Interviewer: How does a nanobody grip a helical surface where acidic side chains, which favor water, lie beside hydrophobic ones, which favor burial? That is the problem posed by this DUF3253 domain-containing protein from Christiangramia, possibly one domain of the full protein.

The target sequence: MKDEHLEIKGLIEEISDQRKSNDSSFCPSEIARIYFDENWRDGMDMVRIVADELVKENKLITLQNGVLIQDLPSEAKGPIRLKRKD

The starting nanobody: EVQLVESGGGLVQAGGSLRLSCVASGITSELLVMAWYRQPPGNERDWVATIKLSSTNYADSVKGRFTVSRDNAKNTLYLQMNSLEPEDTATYYCWDKVRGIWGQGTLVTVSS

Predicted complex (target, then binder):
């Protein structure tokens, strides 16, 4: 829903800001575990879809196997990590 | 520095009610995802409830008896506990899941 979308977006922004000082990435599952608790697997697609917006806004980049990729988080196949864009 | 302080614990008879508070201080952004946990004597901390801005989730053992709410103007999280049972005896902690910060806990003792 709209409220969940905005809440997850704010959560990704907050976590990405926390990780800025260590220049570290995070997995979408970390967001899902915070927001959806035990049901985190069911929320993974939504977290990736919300992350797409932040990538389009130039606030996040997507990494796969340690390498920057051009695919949006929701379109990437397999595990990814997200990182605050400098 | 962000701090969480729980209060409202005490001794209550089985079937009674108690309201806990968790006051957050030193915060500069919203309390996006908060939780209540409890630690029965001699046991591990157990999840009680998670509160988000628009929704809440509860552990099965407390559904229908416990209600979480918040007052964002006061940066305070509440836990209303009704129909208390001796098995609810525990130290109750609030947790800021985003910042990874725990409160010091407040003891609730439910006598039979």
């Amino acid at each position: 829903m709209k409220d969940e979308h905005l809440e997850i977006k704010g959560l990704i922004e907050e976590i990405s800001d926390q990780r800025k000082s260590n220049d570290s990435s995070f997995c979408p599952s970390e967001i899902a575990r915070i927001y959806f608790d035990e049901n985190w697997r069911d929320g993974m697609d939504m977290v990736r879809i919300v992350a797409d917006e932040l990538v389009k806004e130039n606030k996040l980049i997507t990494l796969q196997n340690g390498v920057l990729i051009q695919d949006l988080p929701s379109e990437a196949k397999g595990p990814i990590r997200l990182k605050r864009k400098d | 520095e962000v701090q969480l302080v729980e209060s409202g614990g005490g001794l209550v008879q089985a079937g009674g009610s108690l309201r806990l508070s968790c006051v957050a201080s030193g915060i500069t952004s919203e309390l996006l995802v908060m939780a209540w946990y409890r630690q029965p004597p001699g046991n591990e901390r157990d999840w009680v409830a998670t509160i988000k801005l628009s929704s809440t989730n509860y552990a099965d053992s407390v559904k229908g008896r416990f209600t979480v709410s918040r007052d964002n103007a006061k940066n305070t999280l509440y836990l209303q506990m009704n129909s208390l049972e001796p098995e609810d005896t525990a130290t109750y902690y609030c947790w800021d899941k985003v910042r990874g910060i725990w409160g010091q806990g407040t003891l609730v003792t439910v006598s039979s």

Designer: Every structure and outcome here is computed, not measured. Numbering runs sequentially along each chain, with no antibody scheme. Replacements are always in the binder, and each design is compared with its parent, the best so far.

Interviewer: What happens with p.Leu53Ile and p.Ser54Asp in CDR2, plus p.Lys97Arg in CDR3?

Designer: The design is predicted to bind much more weakly. In the parent, Leu53 rests against target Glu7, and Ser54 hydrogen-bonds to it and touches target Asp3. Lys97 forms a salt bridge with target Asp37 and a hydrogen bond to the target's Ile34 backbone. An aspartate beside two acids may be repelled, but no reliable pose emerges to show that.

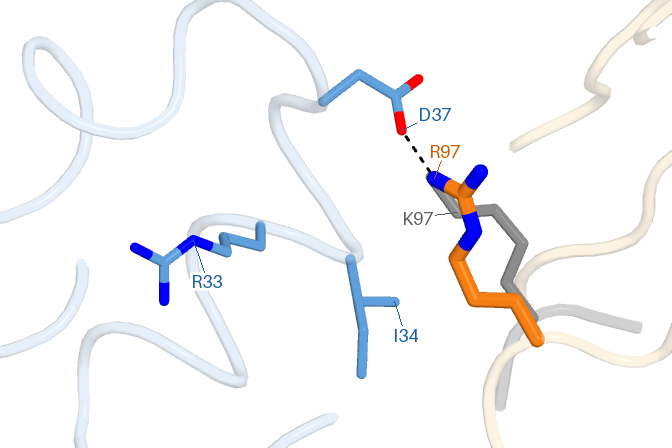
The p.Lys97Arg site with target Arg33, Ile34 and Asp37; close-ups show old side chains in gray, new ones in orange and target residues in blue. These views use one predicted model apiece and draw its polar contacts as dashes; a bond that most other predictions lack is treated as absent in the text.

Interviewer: And p.Val33Tyr in CDR1, with p.Leu53Arg and p.Val98Trp?

Designer: Much weaker binding is predicted. Val33 originally meets target Ile34, while Val98, in CDR3, lies against target Leu11 and Glu14. All three side chains grow and might crowd the interface, though the placement is too uncertain to tell.

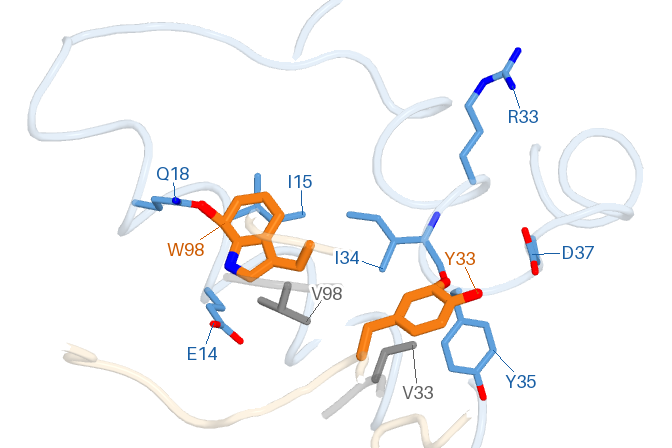
Replacements p.Val98Trp and p.Val33Tyr near target Glu14, Gln18, Ile34 and Tyr35.

Interviewer: What about p.Thr50Ile, p.Leu53Thr and p.Val98Pro?

Designer: This one is predicted to bind more weakly, without a dependable pose. The parent's Thr50, in CDR2, hydrogen-bonds to target Asp37, which isoleucine's side chain cannot do. Proline could also disturb the backbone hydrogen bond from Val98 to target Gln18. The starting design remains the parent.

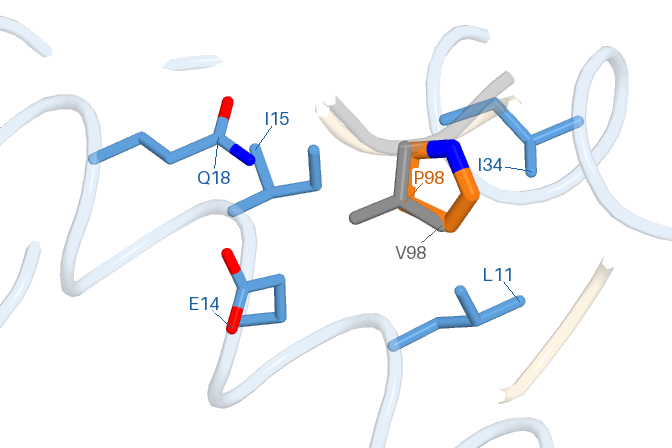
The p.Val98Pro site among target Leu11, Glu14, Ile15 and Gln18.

Interviewer: How do p.Ser29Gly and p.Glu30Val in CDR1 fare with p.Leu53Glu?

Designer: Together they are predicted to bind more tightly, and all three carry forward. Position 29 gives up a faint touch on target Glu14, position 30 has no lasting contact before or after, and binder Leu32 gains packing on Glu14. Glu53 packs on target Glu7 as leucine did, despite their like charges. CDR1 may settle better, but the contacts do not clearly explain the gain.

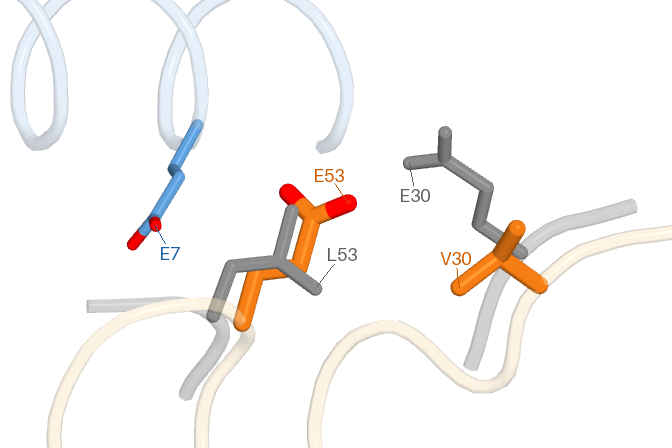
Replacements p.Leu53Glu and p.Glu30Val, shown with target Glu7.

Interviewer: What follows from p.Lys52Arg and p.Glu53Phe, both in CDR2?

Designer: The pair is predicted to bind much more weakly, and neither new residue can be placed with confidence. The parent's Lys52 lies along target Tyr35 and hydrogen-bonds to its backbone. Arginine's broader tip may fit poorly there, or phenylalanine may suit the neighborhood of target Glu7 poorly.

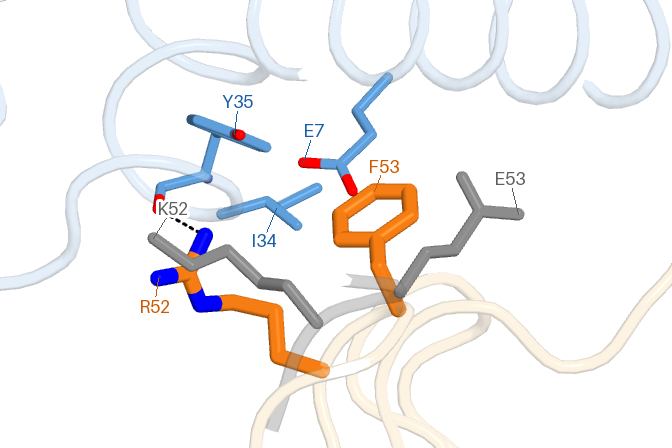
Replacements p.Lys52Arg and p.Glu53Phe beside target Glu7, Ile34 and Tyr35.

Interviewer: And p.Ser54Ile with p.Val98Thr?

Designer: Tighter binding is predicted, making this the new parent. Ile54 gives up serine's side-chain hydrogen bond to target Glu7 but keeps the backbone one, and packs against target Asp3, Leu6 and Glu7. Even acidic residues offer carbon atoms to pack on. Thr98 trades target Leu11 and Glu14 for Ile15, and hydrogen-bonds to target Gln18.

Nearby, binder Ser55 gains hydrogen bonds to Glu7, and Lys52 gains packing on it. Thr50 lets go of target Asp37, and Lys52 loses its bond to the target's Tyr35 backbone. The firmer hold around Glu7 may help offset those losses.

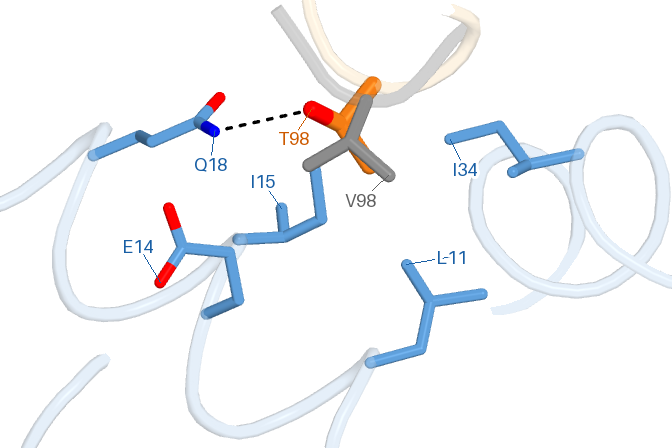
The p.Val98Thr site with target Leu11, Glu14, Ile15 and Gln18.

Interviewer: What do p.Val33Ala and p.Lys97Glu do?

Designer: They give a design predicted to bind much more weakly, with no trustworthy pose. Both original residues pack on target Ile34. Alanine offers less surface, and glutamate would put a negative charge where lysine pairs with target Asp37. Either could be costly.

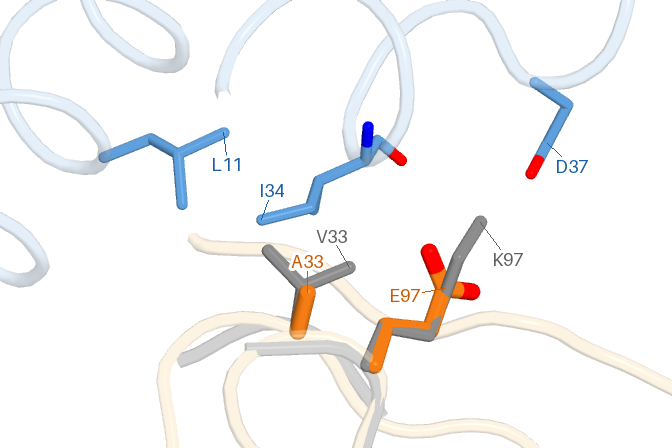
Replacements p.Lys97Glu and p.Val33Ala laid onto the parent's pose, near target Leu11, Ile34 and Asp37.

Interviewer: How about p.Leu32His, p.Glu53Gln and p.Arg99Thr, one in each CDR?

Designer: Predicted binding is much weaker. His32 retains leucine's contacts with target Leu11 and Glu14 and adds packing and a hydrogen bond at target Gly10. Position 53 only grazes the target either way. Thr99, however, loses arginine's salt bridge to Glu14 and its packing on target Gln18, and binder Thr98 loses its bond to Gln18. Those losses plausibly outweigh the additions.

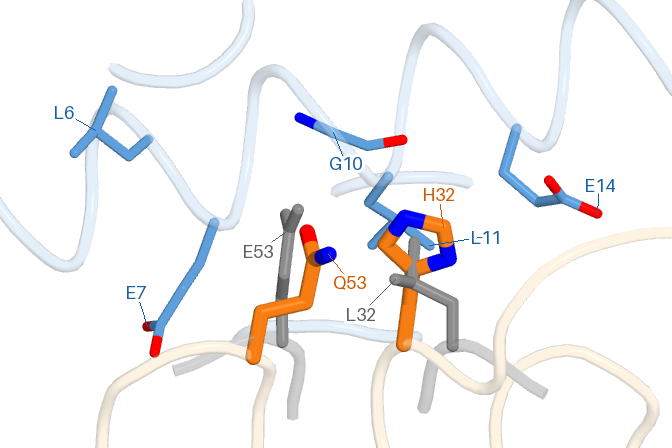
Replacements p.Leu32His and p.Glu53Gln facing target Glu7, Gly10, Leu11 and Glu14.

Interviewer: What of p.Ile54Tyr, p.Ser55Glu and p.Lys97Arg?

Designer: That design is predicted to bind much more weakly, and its position on the target is unresolved. The parent's Ser55 hydrogen-bonds to target Glu7, which glutamate could repel. Tyrosine may not reproduce isoleucine's fit against target Leu6, nor arginine lysine's fit at target Ile34 and Asp37.

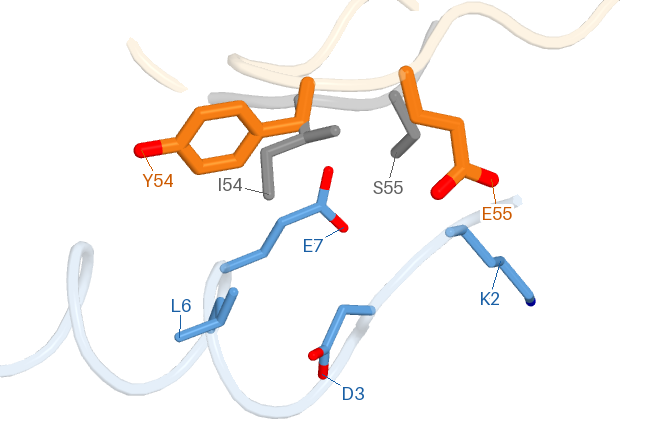
Replacements p.Ile54Tyr and p.Ser55Glu by target Asp3, Leu6 and Glu7.

Interviewer: And p.Glu53Leu, p.Thr98Val and p.Arg99Tyr?

Designer: These are predicted to make it bind more weakly. Leu53, like glutamate, makes only slight contact. Val98 brushes several target residues but lacks threonine's hydrogen bond to Gln18. Tyr99 still packs on Gln18 but cannot form arginine's salt bridge with target Glu14. This suggests that packing alone is a poor substitute for CDR3's polar bonds.

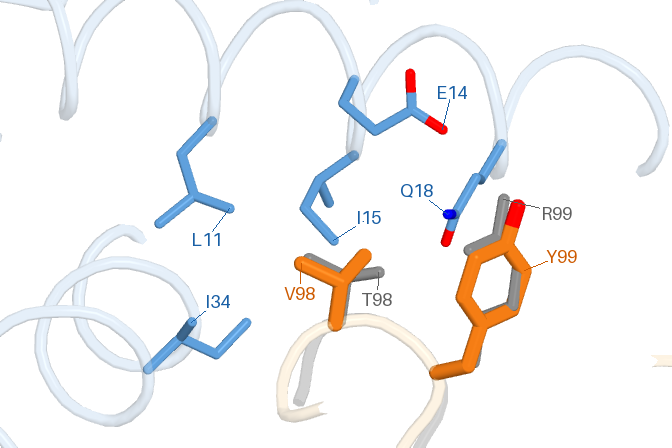
Replacements p.Thr98Val and p.Arg99Tyr opposite target Glu14, Ile15 and Gln18.

Interviewer: What comes of p.Val33Trp and p.Ile54Asn?

Designer: Much weaker binding is expected, and no convincing pose appears. Tryptophan may be too large for valine's place against target Ile34, while polar asparagine may poorly replace isoleucine against target Leu6. Their effects cannot be separated.

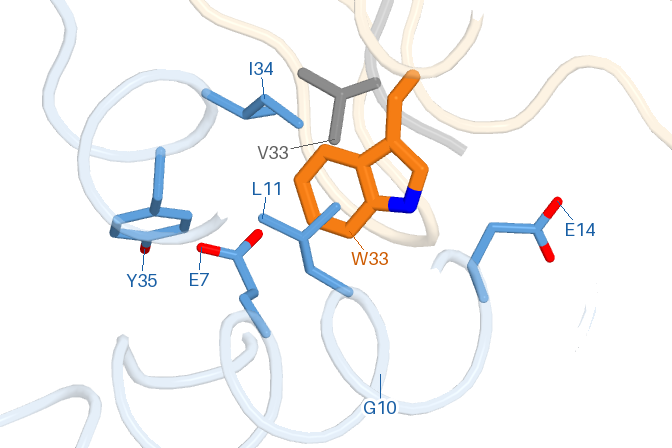
The p.Val33Trp site amid target Leu11, Glu14, Ile34 and Tyr35.

Interviewer: How does CDR1 take p.Gly29Phe and p.Leu32Ile?

Designer: The result is predicted to bind much more weakly. Ile32 packs on target Leu11 and Glu14 just as leucine does. Phe29 finds no stable partner where glycine skims Glu14, and binder Thr98 slips off target Ile15. These small shifts hardly explain the drop, though losing glycine's flexibility or moving leucine's branch point could strain the loop.

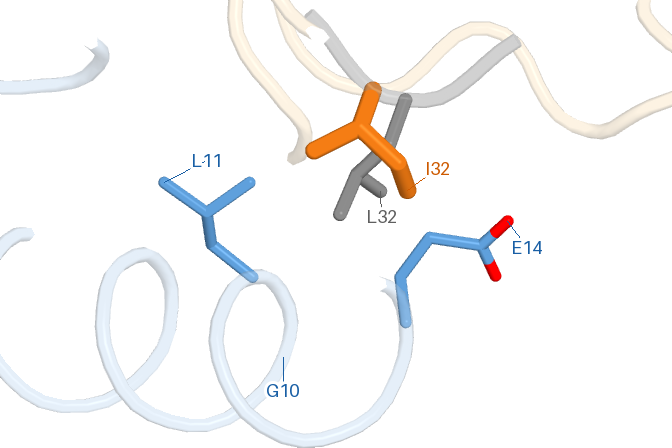
The p.Leu32Ile site against target Gly10, Leu11 and Glu14.

Interviewer: And p.Val33Ser, p.Ile54Arg and p.Thr98Ile?

Designer: The prediction is for much weaker binding. Arg54 preserves isoleucine's contacts with target Asp3, Leu6 and Glu7, but gains no salt bridge. Ser33 scarcely reaches target Ile34, where valine packs. Ile98 exchanges target Ile15 and the hydrogen bond to Gln18 for packing on Leu11, and binder Arg99 also leaves Gln18. Loosening at Ile34 and Gln18 may account for the decline.

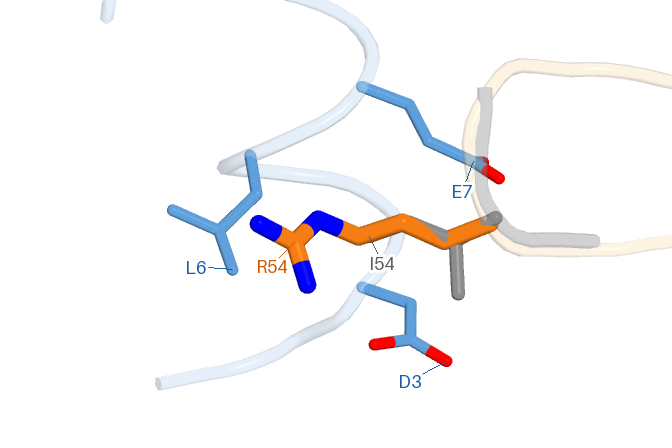
The p.Ile54Arg site beside target Asp3, Leu6 and Glu7.

Interviewer: What happens with p.Val30Arg, p.Val33Phe and p.Glu53Gln?

Designer: This design is predicted to bind more tightly and becomes the parent. Phe33 extends valine's contact with target Ile34 to Leu11 and Tyr35, apparently filling out a hydrophobic patch. Arg30 makes a backbone hydrogen bond to target Glu14, which valine only brushes. Gln53 remains peripheral but removes a negative charge near target Glu7. Binder Leu32 gains target Gly10, while Thr98 loses target Ile15. Phenylalanine is an appealing explanation, but its share is not isolated.

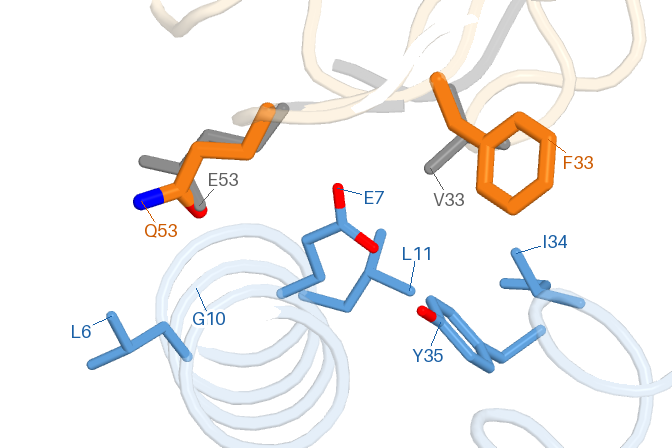
Replacements p.Val33Phe and p.Glu53Gln with target Glu7, Leu11, Ile34 and Tyr35.

Interviewer: What about p.Gly29Phe, p.Leu32Gly and p.Ser55Arg?

Designer: It is predicted to bind much more weakly. Arg55 keeps the backbone bond to target Glu7 and adds a salt bridge there, packing on target Asp3 and a hydrogen bond to target Tyr35. Binder Lys52 also pairs with Glu7, Arg30 swaps its backbone bond to target Glu14 for a salt bridge, and Thr98 regains target Ile15. Phe29, like glycine, hardly meets the target. But Gly32 forfeits all of leucine's packing on target Gly10, Leu11 and Glu14. Exposed salt bridges compete with water and may not repay that loss.

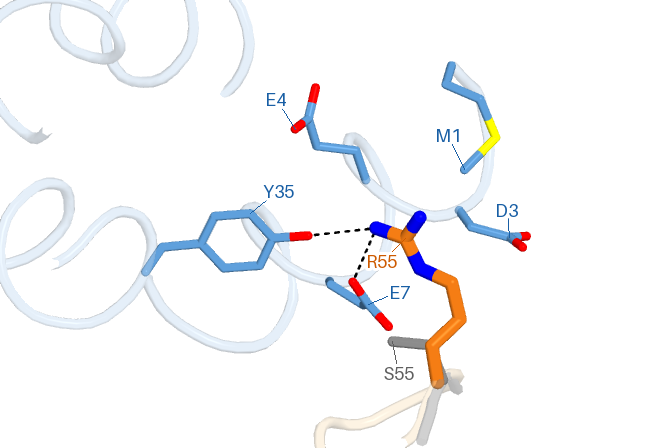
The p.Ser55Arg site near target Asp3, Glu7 and Tyr35.

Interviewer: And p.Leu32Val, p.Ile54Asn and p.Lys97Asn?

Designer: Binding is predicted to be much weaker, with no credible pose. Valine has less reach than leucine toward target Gly10 and Leu11. Asn54 offers less hydrophobic surface to target Leu6, and neutral Asn97 cannot keep the salt bridge to target Asp37.

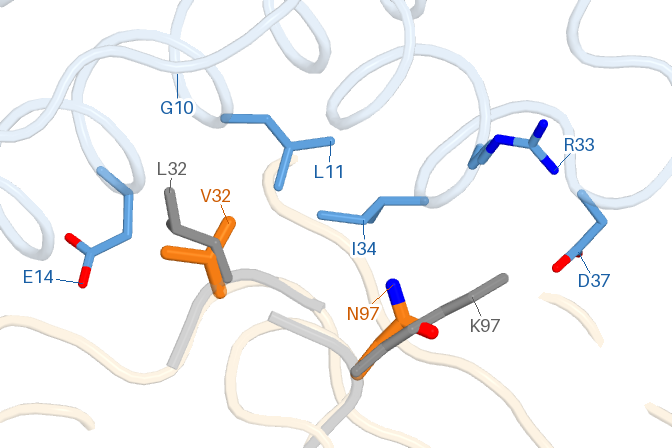
Replacements p.Lys97Asn and p.Leu32Val laid onto the parent's pose, with target Leu11, Glu14, Ile34 and Asp37.

Interviewer: Which design comes out best overall?

Designer: The one carrying p.Ser29Gly, p.Glu30Arg, p.Val33Phe, p.Leu53Gln, p.Ser54Ile and p.Val98Thr relative to the start. It is predicted to bind much more tightly than the starting nanobody, with a confidently modelled interface.

Its sequence: EVQLVESGGGLVQAGGSLRLSCVASGITGRLLFMAWYRQPPGNERDWVATIKQISTNYADSVKGRFTVSRDNAKNTLYLQMNSLEPEDTATYYCWDKTRGIWGQGTLVTVSS

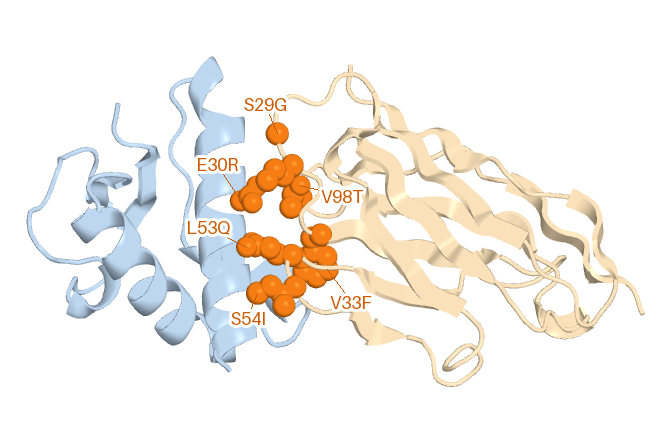
The whole final complex, with the target pale blue, the binder pale orange and side chains that differ from the start as orange spheres.

Interviewer: So what does this target want from a binder?

Designer: The predictions favor hydrophobic packing supported by well-placed polar bonds. Binder Leu32 covers target Gly10, Leu11 and Glu14, Phe33 covers Leu11, Ile34 and Tyr35, and Ile54 covers Asp3, Leu6 and Glu7. Lys52 lies against target Glu7 and Tyr35, while Ser55 and the backbone of Ile54 hydrogen-bond to Glu7. Arg30's backbone bonds to Glu14. In CDR3, the favored residues are lysine at 97 for target Asp37 and the Ile34 backbone, small polar threonine at 98 for Gln18, and arginine at 99 for Glu14.

The predictions argue against replacing Leu32, Lys97 or Arg99, shrinking position 33 or giving it tyrosine or tryptophan, and trading packing for extra salt bridges. Because replacements always come in groups, these preferences are inferences about combinations, and no single side chain's contribution is established.